# Designing a minibinder against a restriction endonuclease S subunit

The target is subunit S of a restriction endonuclease from Bacilli, possibly a single domain of it: MTKYKLSEISEIKNGKKIRSREGSIPIYGSNGQIGVTNQANSPKNSIIIGRVGANAGSVFFSENQSWISDNAMYLSSDTNKVDSIYLFYYLKNLDLNRLAHGSAQPLINQKILNNLELDLPCLKDQKKTSTRIALFDKKIELNNKINANLAV

The starting design is a 70-residue minibinder: MTPEEELREQLKKLDEELAGGEIPPPNEELFEFKVAAADAESSGETDEALLEEALQKYLEVKKLRREASQ

The two are predicted to dock like this:
């Protein structure tokens, strides 16, 4: 296990206002994929993190170049140190919404994220673990859908 | 330790923290719990009742942590 700050293994940028809803390039916001457009502002294999509001701290993954809207951020991994899919699952587990500031409008910024400390295994073990965790998270997703349908 | 033994150890730690009654375990411990559960399932030799218990315990802790942050 090696300790990193998130800033040592990634680069974070803010999304930008949506300009078009025509095309085939995905748009991601703080609530996941929200449409399509004709331009991308992110590279492939980006981690999308919700920046503001009720979905501040949400975590999504896009395999493809995408447009990240201005209510989210996108993170590009240093693939020499971290597997993008492993980092996605690591961050998704952290409940980043606990880092949000402000009671009326929760906010998470790049400074908060860049100072996160992570304890990572070697890349070989990261890739092995990410494959296995994907199966466990699929079960979590199914249970969340069931719970949402049965919500009290 | 086998994957099943590691998962039982992680469940015991989680139950002890929850029995203290107040604070969900740190995120790093929850991630290691999830890894232990995934490894136990991937082994093909872990009791399915234990795997289901692990899933439900994880969901319970996630719910408590969400409620505590509100």
């Amino acid at each position: 296990m090696t300790k990193y700050k998130l800033s040592e293994i990634s680069e974070i940028k803010n999304g930008k206002k949506i300009r078009s809803r025509e095309g085939s390039i995905p748009i991601y916001g703080s609530n996941g994929q929200i449409g399509v457009t004709n331009q991308a502002n992110s590279p492939k294999n980006s981690i999308i993190i919700g920046r503001v509001g009720a979905n501040a701290g949400s975590v999504f993954f896009s395999e493809n170049q995408s447009w990240i809207s201005d209510n989210a951020m996108y993170l590009s991994s240093d693939t020499n140190k971290v597997d993008s899919i492993y980092l996605f699952y690591y961050l998704k587990n952290l409940d980043l919404n606990r880092l949000a500031h402000g009671s009326a409008q929760p906010l998470i910024n790049q400074k908060i994220l860049n100072n996160l400390e992570l304890d990572l295994p070697c890349l070989k073990d990261q890739k092995k673990t990410s494959t296995r965790i994907a199966l466990f998270d699929k079960k979590i997703e199914l249970n969340n859908k069931i719970n949402a349908n049965l919500a009290v | 330790m086998t994957p099943e033994e590691e998962l039982r150890e992680q469940l015991k730690k989680l139950d002890e923290e929850l029995a203290g009654g107040e604070i969900p375990p740190p995120n790093e411990e929850l991630f290691e719990f999830k890894v232990a559960a995934a490894d136990a399932e991937s082994s093909g030799e872990t009791d399915e009742a234990l795997l289901e218990e692990a899933l439900q315990k994880y969901l319970e802790v996630k719910k408590l942590r969400r409620e505590a942050s509100q």

The site is mostly helical. One stretch of the target runs from Tyr86 to Arg98 and includes the loop residue Asp95, while another runs from Thr129 to Asn144. All structures and outcomes here come from computer prediction, and none has been measured at the bench.

Each round makes replacements in the reference, the best design so far. At first this is the starting design, which has no reliable placement on the target.

## Helix 2 and its neighbours

What happens with Asn27Arg + Lys34Glu? The predicted effect is negative. A binder loop position gains a positive charge, and a position in helix 2 reverses its charge. Neither design docks convincingly, so contacts cannot explain the drop.

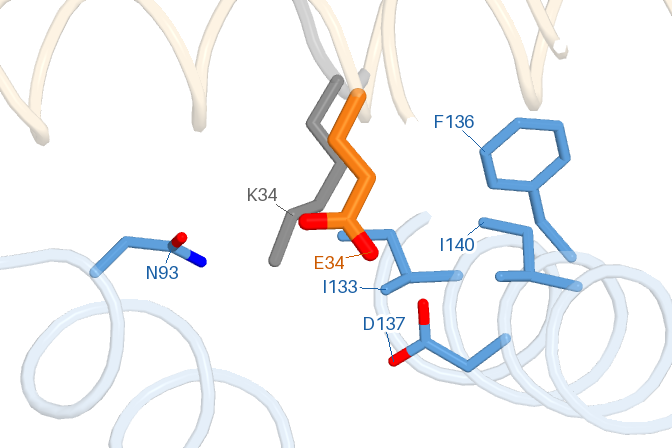
Lys34Glu near target Ile133, Phe136 and Asp137, with the old side chain in gray, the new one in orange and target residues in blue. The close-ups each come from a single predicted structure, whose polar contacts are dashed; some don't hold up in repeat predictions, and the text doesn't count them.

How does Ala37Thr + Lys62Tyr fare? It too has a negative predicted effect. Helix 2 receives a branched polar side chain and helix 3 an aromatic ring, but the placement stays uncertain and offers no explanation. The starting design remains the reference.

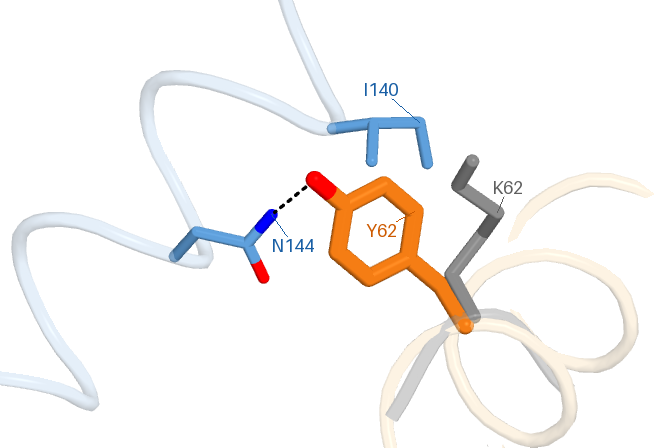
Lys62Tyr near target Ile140 and Asn144, with the old binder laid onto the new pose.

What comes of Lys34Leu + Ser42Tyr, both in helix 2? The predicted effect is large and positive, and this design becomes the reference. The binder now takes a definite position, with Leu34 against target Ile133 and Phe136, and Tyr42 against target Arg132. Leucine plausibly suits this nonpolar patch better than lysine, and an aromatic ring can lie along an arginine side chain. The pair shares the credit.

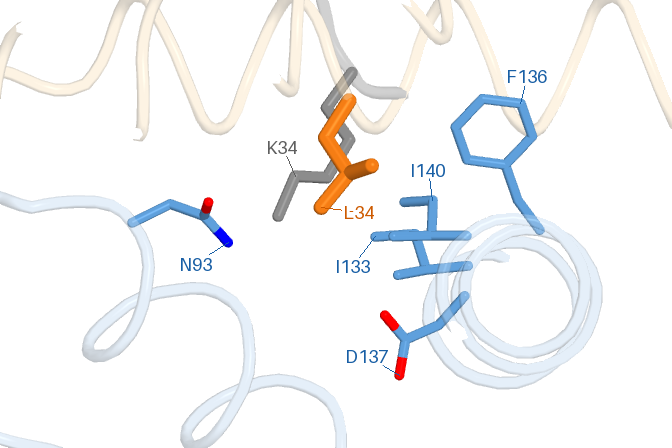
Lys34Leu beside target Ile133, Phe136 and Ile140.

What about Leu34Lys + Glu41Asp + Glu48Lys? The prediction is strongly negative. Binder Lys34 still touches target Ile133 and forms a salt bridge with Asp137, but loses Phe136. Asp41 keeps the glutamate's contacts with target Phe136 and Lys139, while Lys48 gives up a faint contact with Lys139. The binder's loop also loses its packing on target Arg98. The new salt bridge may be a poor trade for nonpolar packing, though other changes accompany it.

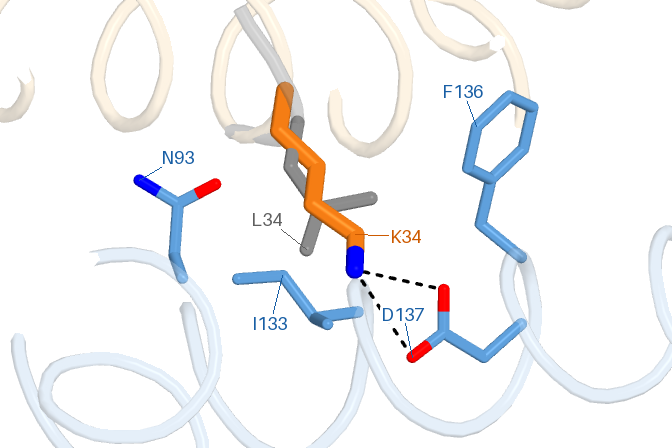
Leu34Lys among target Ile133, Phe136 and Asp137.

Where does Leu30Glu + Glu41Asp lead? To a large negative predicted effect. In the reference, binder Leu30 rests on target Asn93, and Glu41 packs against Phe136 and forms a salt bridge with Lys139. The variant has no dependable placement. Since a design with Asp41 still docked in the previous round, the new charge at 30 is the likelier cause, though it is not tested alone.

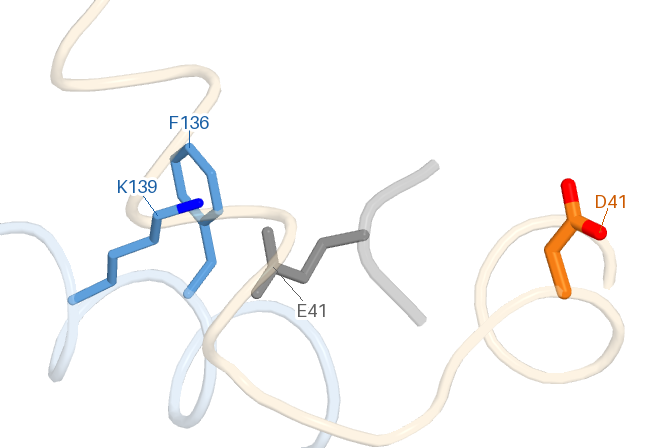
Glu41Asp near target Phe136 and Lys139, with the variant laid onto the earlier design's pose.

## The loop and the flanking helices

How does the design respond to Pro24Glu + Glu28Phe + Phe31Leu? The predicted effect is sharply negative. Binder Pro24 makes a backbone hydrogen bond to target Arg98, and Glu28 hydrogen-bonds to Tyr90, but neither replacement keeps a steady contact. Phe31 nestles among target Tyr86, Tyr89, Tyr90 and Ile133, whereas Leu31 reaches only Tyr90. Leucine is hydrophobic too, but probably lacks the breadth to fill this aromatic pocket.

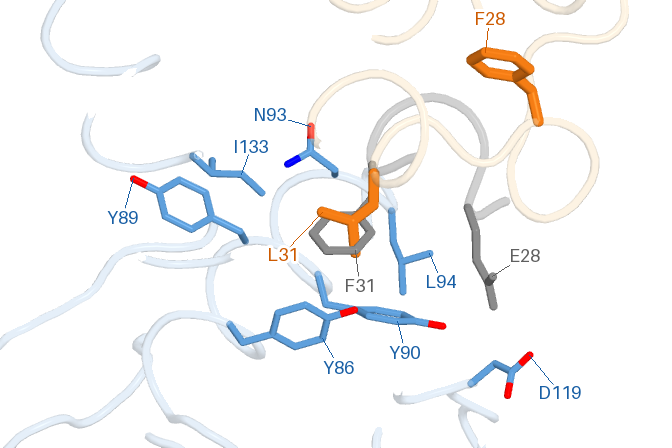
Phe31Leu + Glu28Phe near target Tyr86, Tyr89, Tyr90 and Ile133.

What does Asn27Trp + Leu55His do? Its predicted effect is negative by a wide margin. Binder Asn27 only grazes target Asn93 and Leu94. Trp27 instead lies on Arg98, which binder Ile23 and Pro26 no longer pack against. In helix 3, His55 keeps the leucine's contacts with target Phe136 and Ile140 and exchanges Asn143 for Lys139. The tryptophan may displace the loop, and a polar ring may suit the surface around 55 poorly.

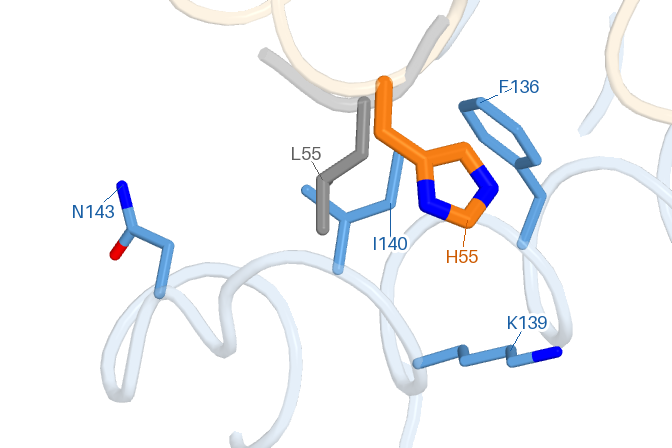
Leu55His among target Phe136, Lys139, Ile140 and Asn143.

What follows from Lys62Arg + Ser69Asn, both in helix 3? A large negative effect is predicted. In the reference, binder Lys62 hydrogen-bonds to the backbone of target Lys92, and Ser69 to Asn97. Although both replacements preserve the general chemistry, the binder can no longer be placed with confidence. Arginine's broad tip may fit poorly where lysine's small amino group meets the backbone, but this round cannot separate the two changes.

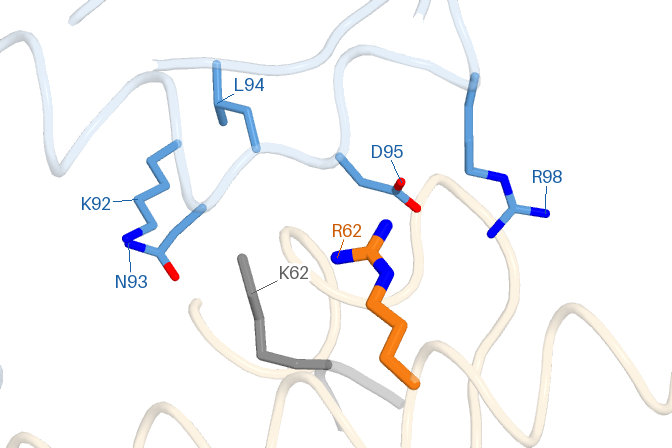
Lys62Arg near target Lys92, Asn93 and Asp95, with the variant laid onto the earlier design's pose.

## Along the target's Arg132 to Asn144 helix

How does Leu34His + Ala37Arg compare? The predicted effect is heavily negative. Binder His34 retains target Ile133 and Phe136 and adds a hydrogen bond to Asp137, while Arg37 touches Phe136 as the alanine does. However, the binder shifts, and Glu41, Leu55 and Ser69 lose their contacts with target Phe136, Asn143 and Asn97, respectively. Polar bulk around Phe136 may prevent close seating.

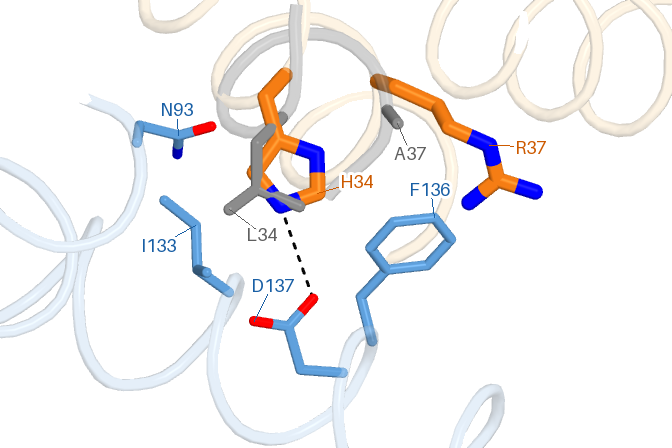
Leu34His + Ala37Arg beside target Ile133, Phe136 and Asp137.

What is the result of Tyr42Gln + Lys62Leu + Arg65Met? Here the predicted effect is large and negative, and no credible docking remains. In the reference, binder Tyr42 lies on target Arg132, Lys62 bonds to the Lys92 backbone, and Arg65 bonds to the Asn93 backbone while touching Asp95. Leucine and methionine side chains cannot donate these hydrogen bonds, and glutamine has no ring. Any of these losses could contribute.

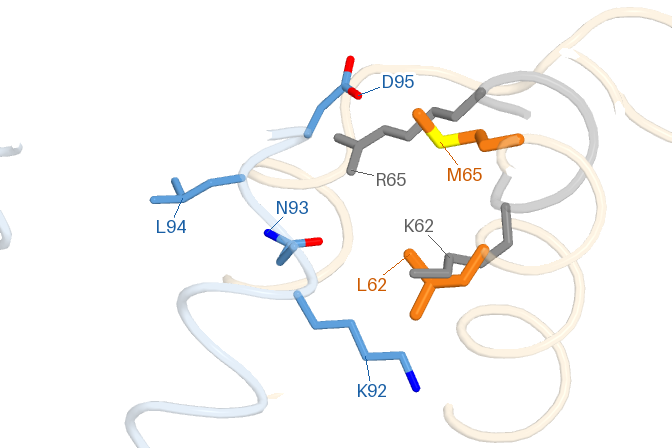
Arg65Met + Lys62Leu near target Lys92, Asn93 and Asp95.

And Asp39Ala + Glu48Ser? The prediction comes out negative. Binder Asp39 forms a salt bridge with target Arg132, which Ala39 scarcely reaches, and Ser48 loses the glutamate's faint contact with Lys139. Removing acids that face basic residues probably costs more than the binder gains from a new salt bridge between its Arg65 and target Asp95.

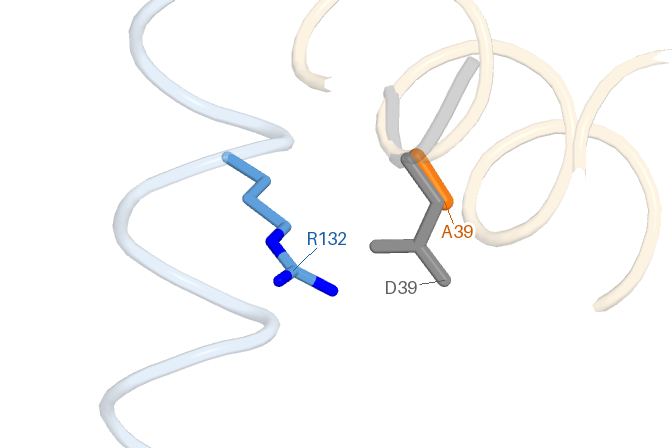
Asp39Ala opposite target Arg132.

What does Glu41Gln + Leu55Val + Ser69Asn bring? The predicted effect is positive, and these replacements join Leu34 and Tyr42 in the reference. Binder Gln41 stays against target Phe136 and trades the Lys139 salt bridge for a hydrogen bond to the Phe136 backbone. Val55 keeps Phe136, Ile140 and Asn143 and adds Lys139. Asn69 rests against Asn97 without the serine's hydrogen bond.

Elsewhere, binder Leu51 and Leu59 gain packing on target Lys139 and Ile140, and Arg65 pairs with Asp95. The smaller valine may let helix 3 settle closer, though no replacement is isolated. Asn69 is tolerated here, which points toward Arg62 as the trouble in their shared round.

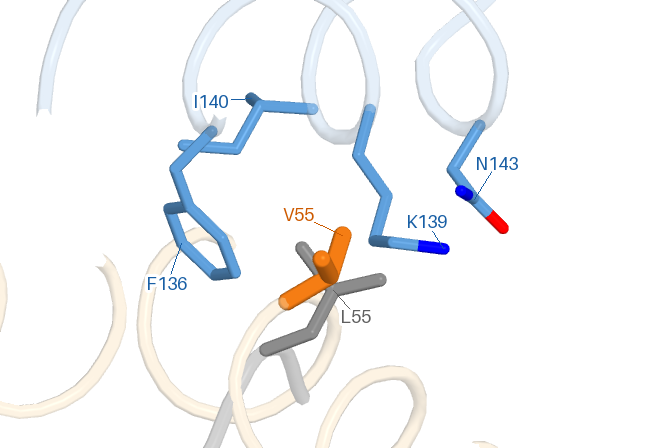
Leu55Val among target Phe136, Lys139, Ile140 and Asn143.

## Around the target's aromatic residues and Asp95

How does the new reference take Pro25Met + Glu28Gln + Leu34Phe? The effect is predicted to be negative. Binder Met25, like the proline, only brushes target Arg98, and Gln28 keeps the hydrogen bond to Tyr90 but loses the packing. Phe34 extends beyond Ile133 and Phe136 to Tyr89, Asp137 and Ile140. Meanwhile, binder Leu51 loses target Lys139, and the salt bridge from Arg65 to Asp95 disappears. The larger ring may gain local contact at the expense of helix 3.

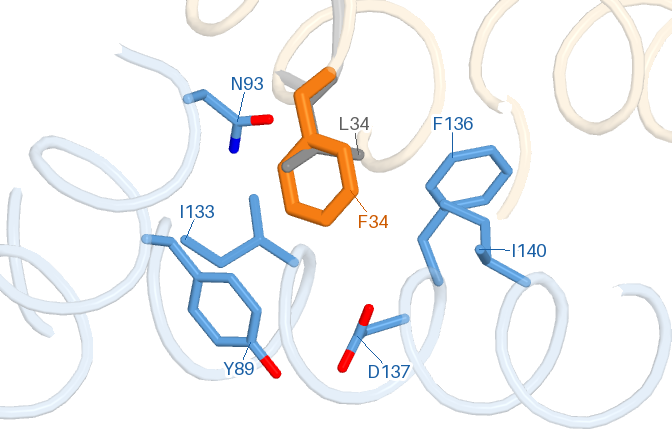
Leu34Phe among target Tyr89, Ile133, Phe136, Asp137 and Ile140.

What happens with Pro24Trp + Ala37Ile? The predicted effect is strongly negative. Binder Trp24 lies against target Asp95 and Arg98, but the backbone hydrogen bond to Arg98 goes, as does the packing of Pro26. Ile37 still touches target Phe136, yet binder Gln41 loses its hydrogen bond there and Glu48 its salt bridge with Lys139. Proline may hold the loop in shape, and alanine may leave room for a close approach.

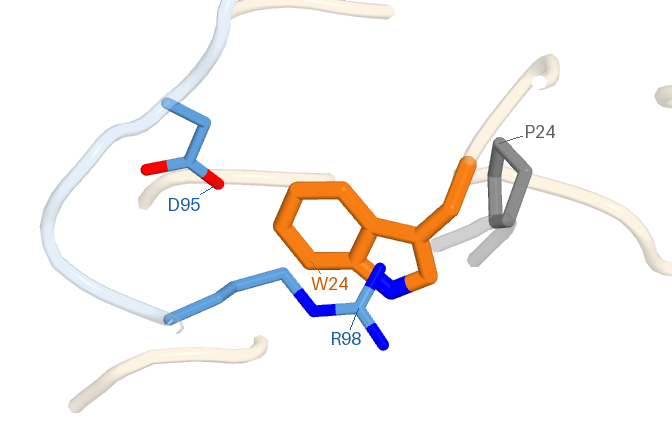
Pro24Trp beside target Asp95 and Arg98.

Where does Phe31Tyr + Leu34Ile + Asp39Tyr leave the design? With a large negative predicted effect and no trustworthy placement. Binder Phe31 gains a hydroxyl that the target's tyrosine pocket may not accommodate. Isoleucine changes the shape offered to target Ile133 and Phe136, and Tyr39 lacks the charge that pairs with Arg132. Without a docked structure, these explanations remain tentative.

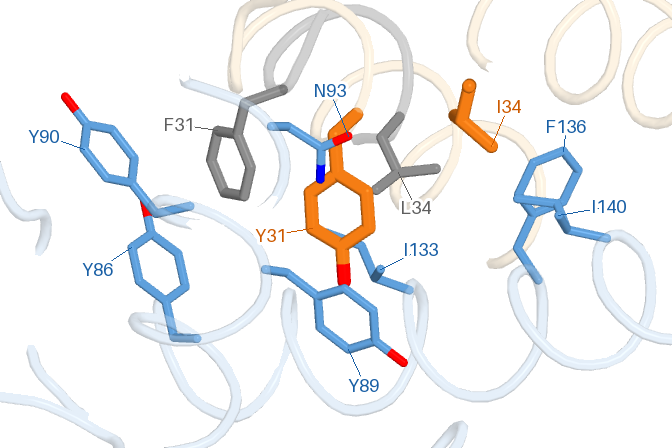
Phe31Tyr + Leu34Ile near target Tyr86, Tyr89, Tyr90, Ile133 and Phe136, with the variant laid onto the earlier design's pose.

What about Val35Thr + Arg65Lys? The predicted effect is essentially neutral, and the reference stands. Binder Thr35 is similar in shape to valine and keeps its contact with target Thr129. Lys65 preserves the salt bridge with Asp95, although it sits near the like charge of target Arg98, and Asn69 gains a hydrogen bond to Asn97. Retaining shape at 35 and charge at 65 seems sufficient.

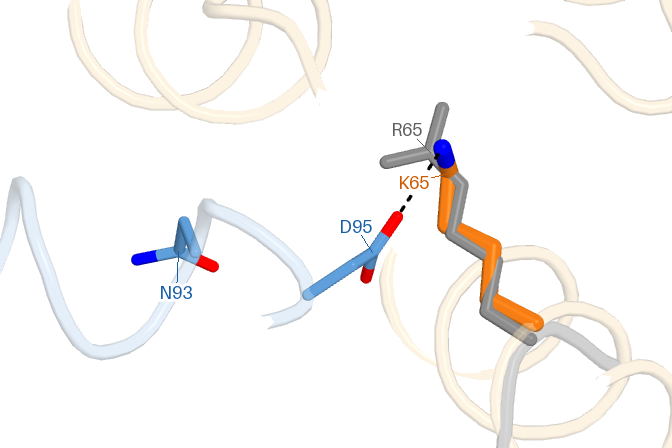
Arg65Lys near target Asn93 and Asp95.

How does Asn27Thr + Phe31Ile + Leu59Met fare? The prediction is steeply negative. Binder Thr27 improves on the asparagine's glancing contact, packing against target Asn93 and Leu94 and bonding to the Asn93 backbone. Ile31, however, leaves the tyrosine pocket and touches only Asn93. Met59 merely skims Ile140 and Asn144, where leucine packs, and binder Pro24 and Pro26 lose target Arg98. As with Leu31, an underfilled pocket is a plausible contributor.

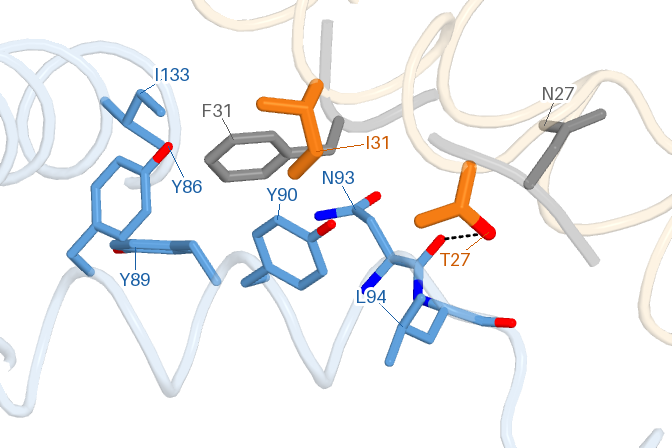
Phe31Ile + Asn27Thr near target Tyr86, Tyr89, Tyr90, Asn93 and Leu94.

## What this target wants from a binder

The best design overall carries Lys34Leu + Glu41Gln + Ser42Tyr + Leu55Val + Ser69Asn: MTPEEELREQLKKLDEELAGGEIPPPNEELFEFLVAAADAQYSGETDEALLEEAVQKYLEVKKLRREANQ

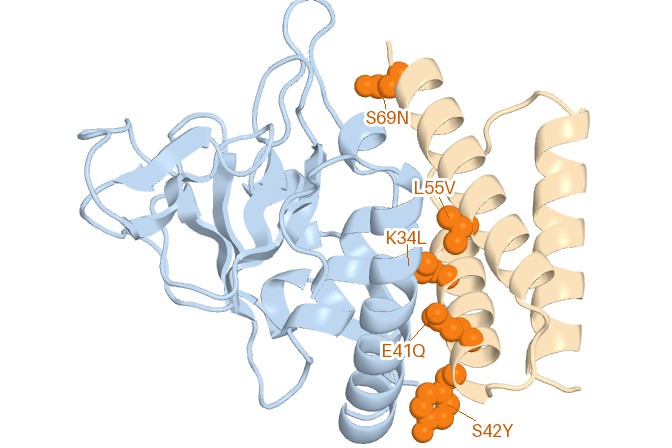
The whole final complex, with the target in pale blue, the binder in pale orange and side chains that differ from the start as orange spheres.

This design has a confidently modelled interface and is predicted to be far better than the start. Because replacements came in groups, the preferences at individual positions are inferences.

The predictions favor a closely fitted nonpolar core. Binder Phe31 fills the pocket of target Tyr86, Tyr89, Tyr90 and Ile133, and Leu34 covers Ile133 and Phe136. Small alanines at 37 and 38 lie against the same target helix, as do Val55 and Leu59 near Ile140.

Around this core, they favor complementary partners. Target Arg132 takes an acid at binder position 39 and an aromatic ring at 42, while Lys139 pairs with Glu48, and Asp95 with arginine or lysine at 65. Binder Glu28, Gln41, Tyr58 and Lys62 hydrogen-bond to target Tyr90, the Phe136 backbone, Asn93 and the Lys92 backbone, respectively. Prolines at 24 and 26 present the loop to target Arg98.

The predictions argue against polar or bulkier residues at 34, larger ones at 37, tryptophan in the loop, and replacing Phe31 or Lys62, even with close relatives. New local contacts are worth little in these models when the rest of the binder loses its fit.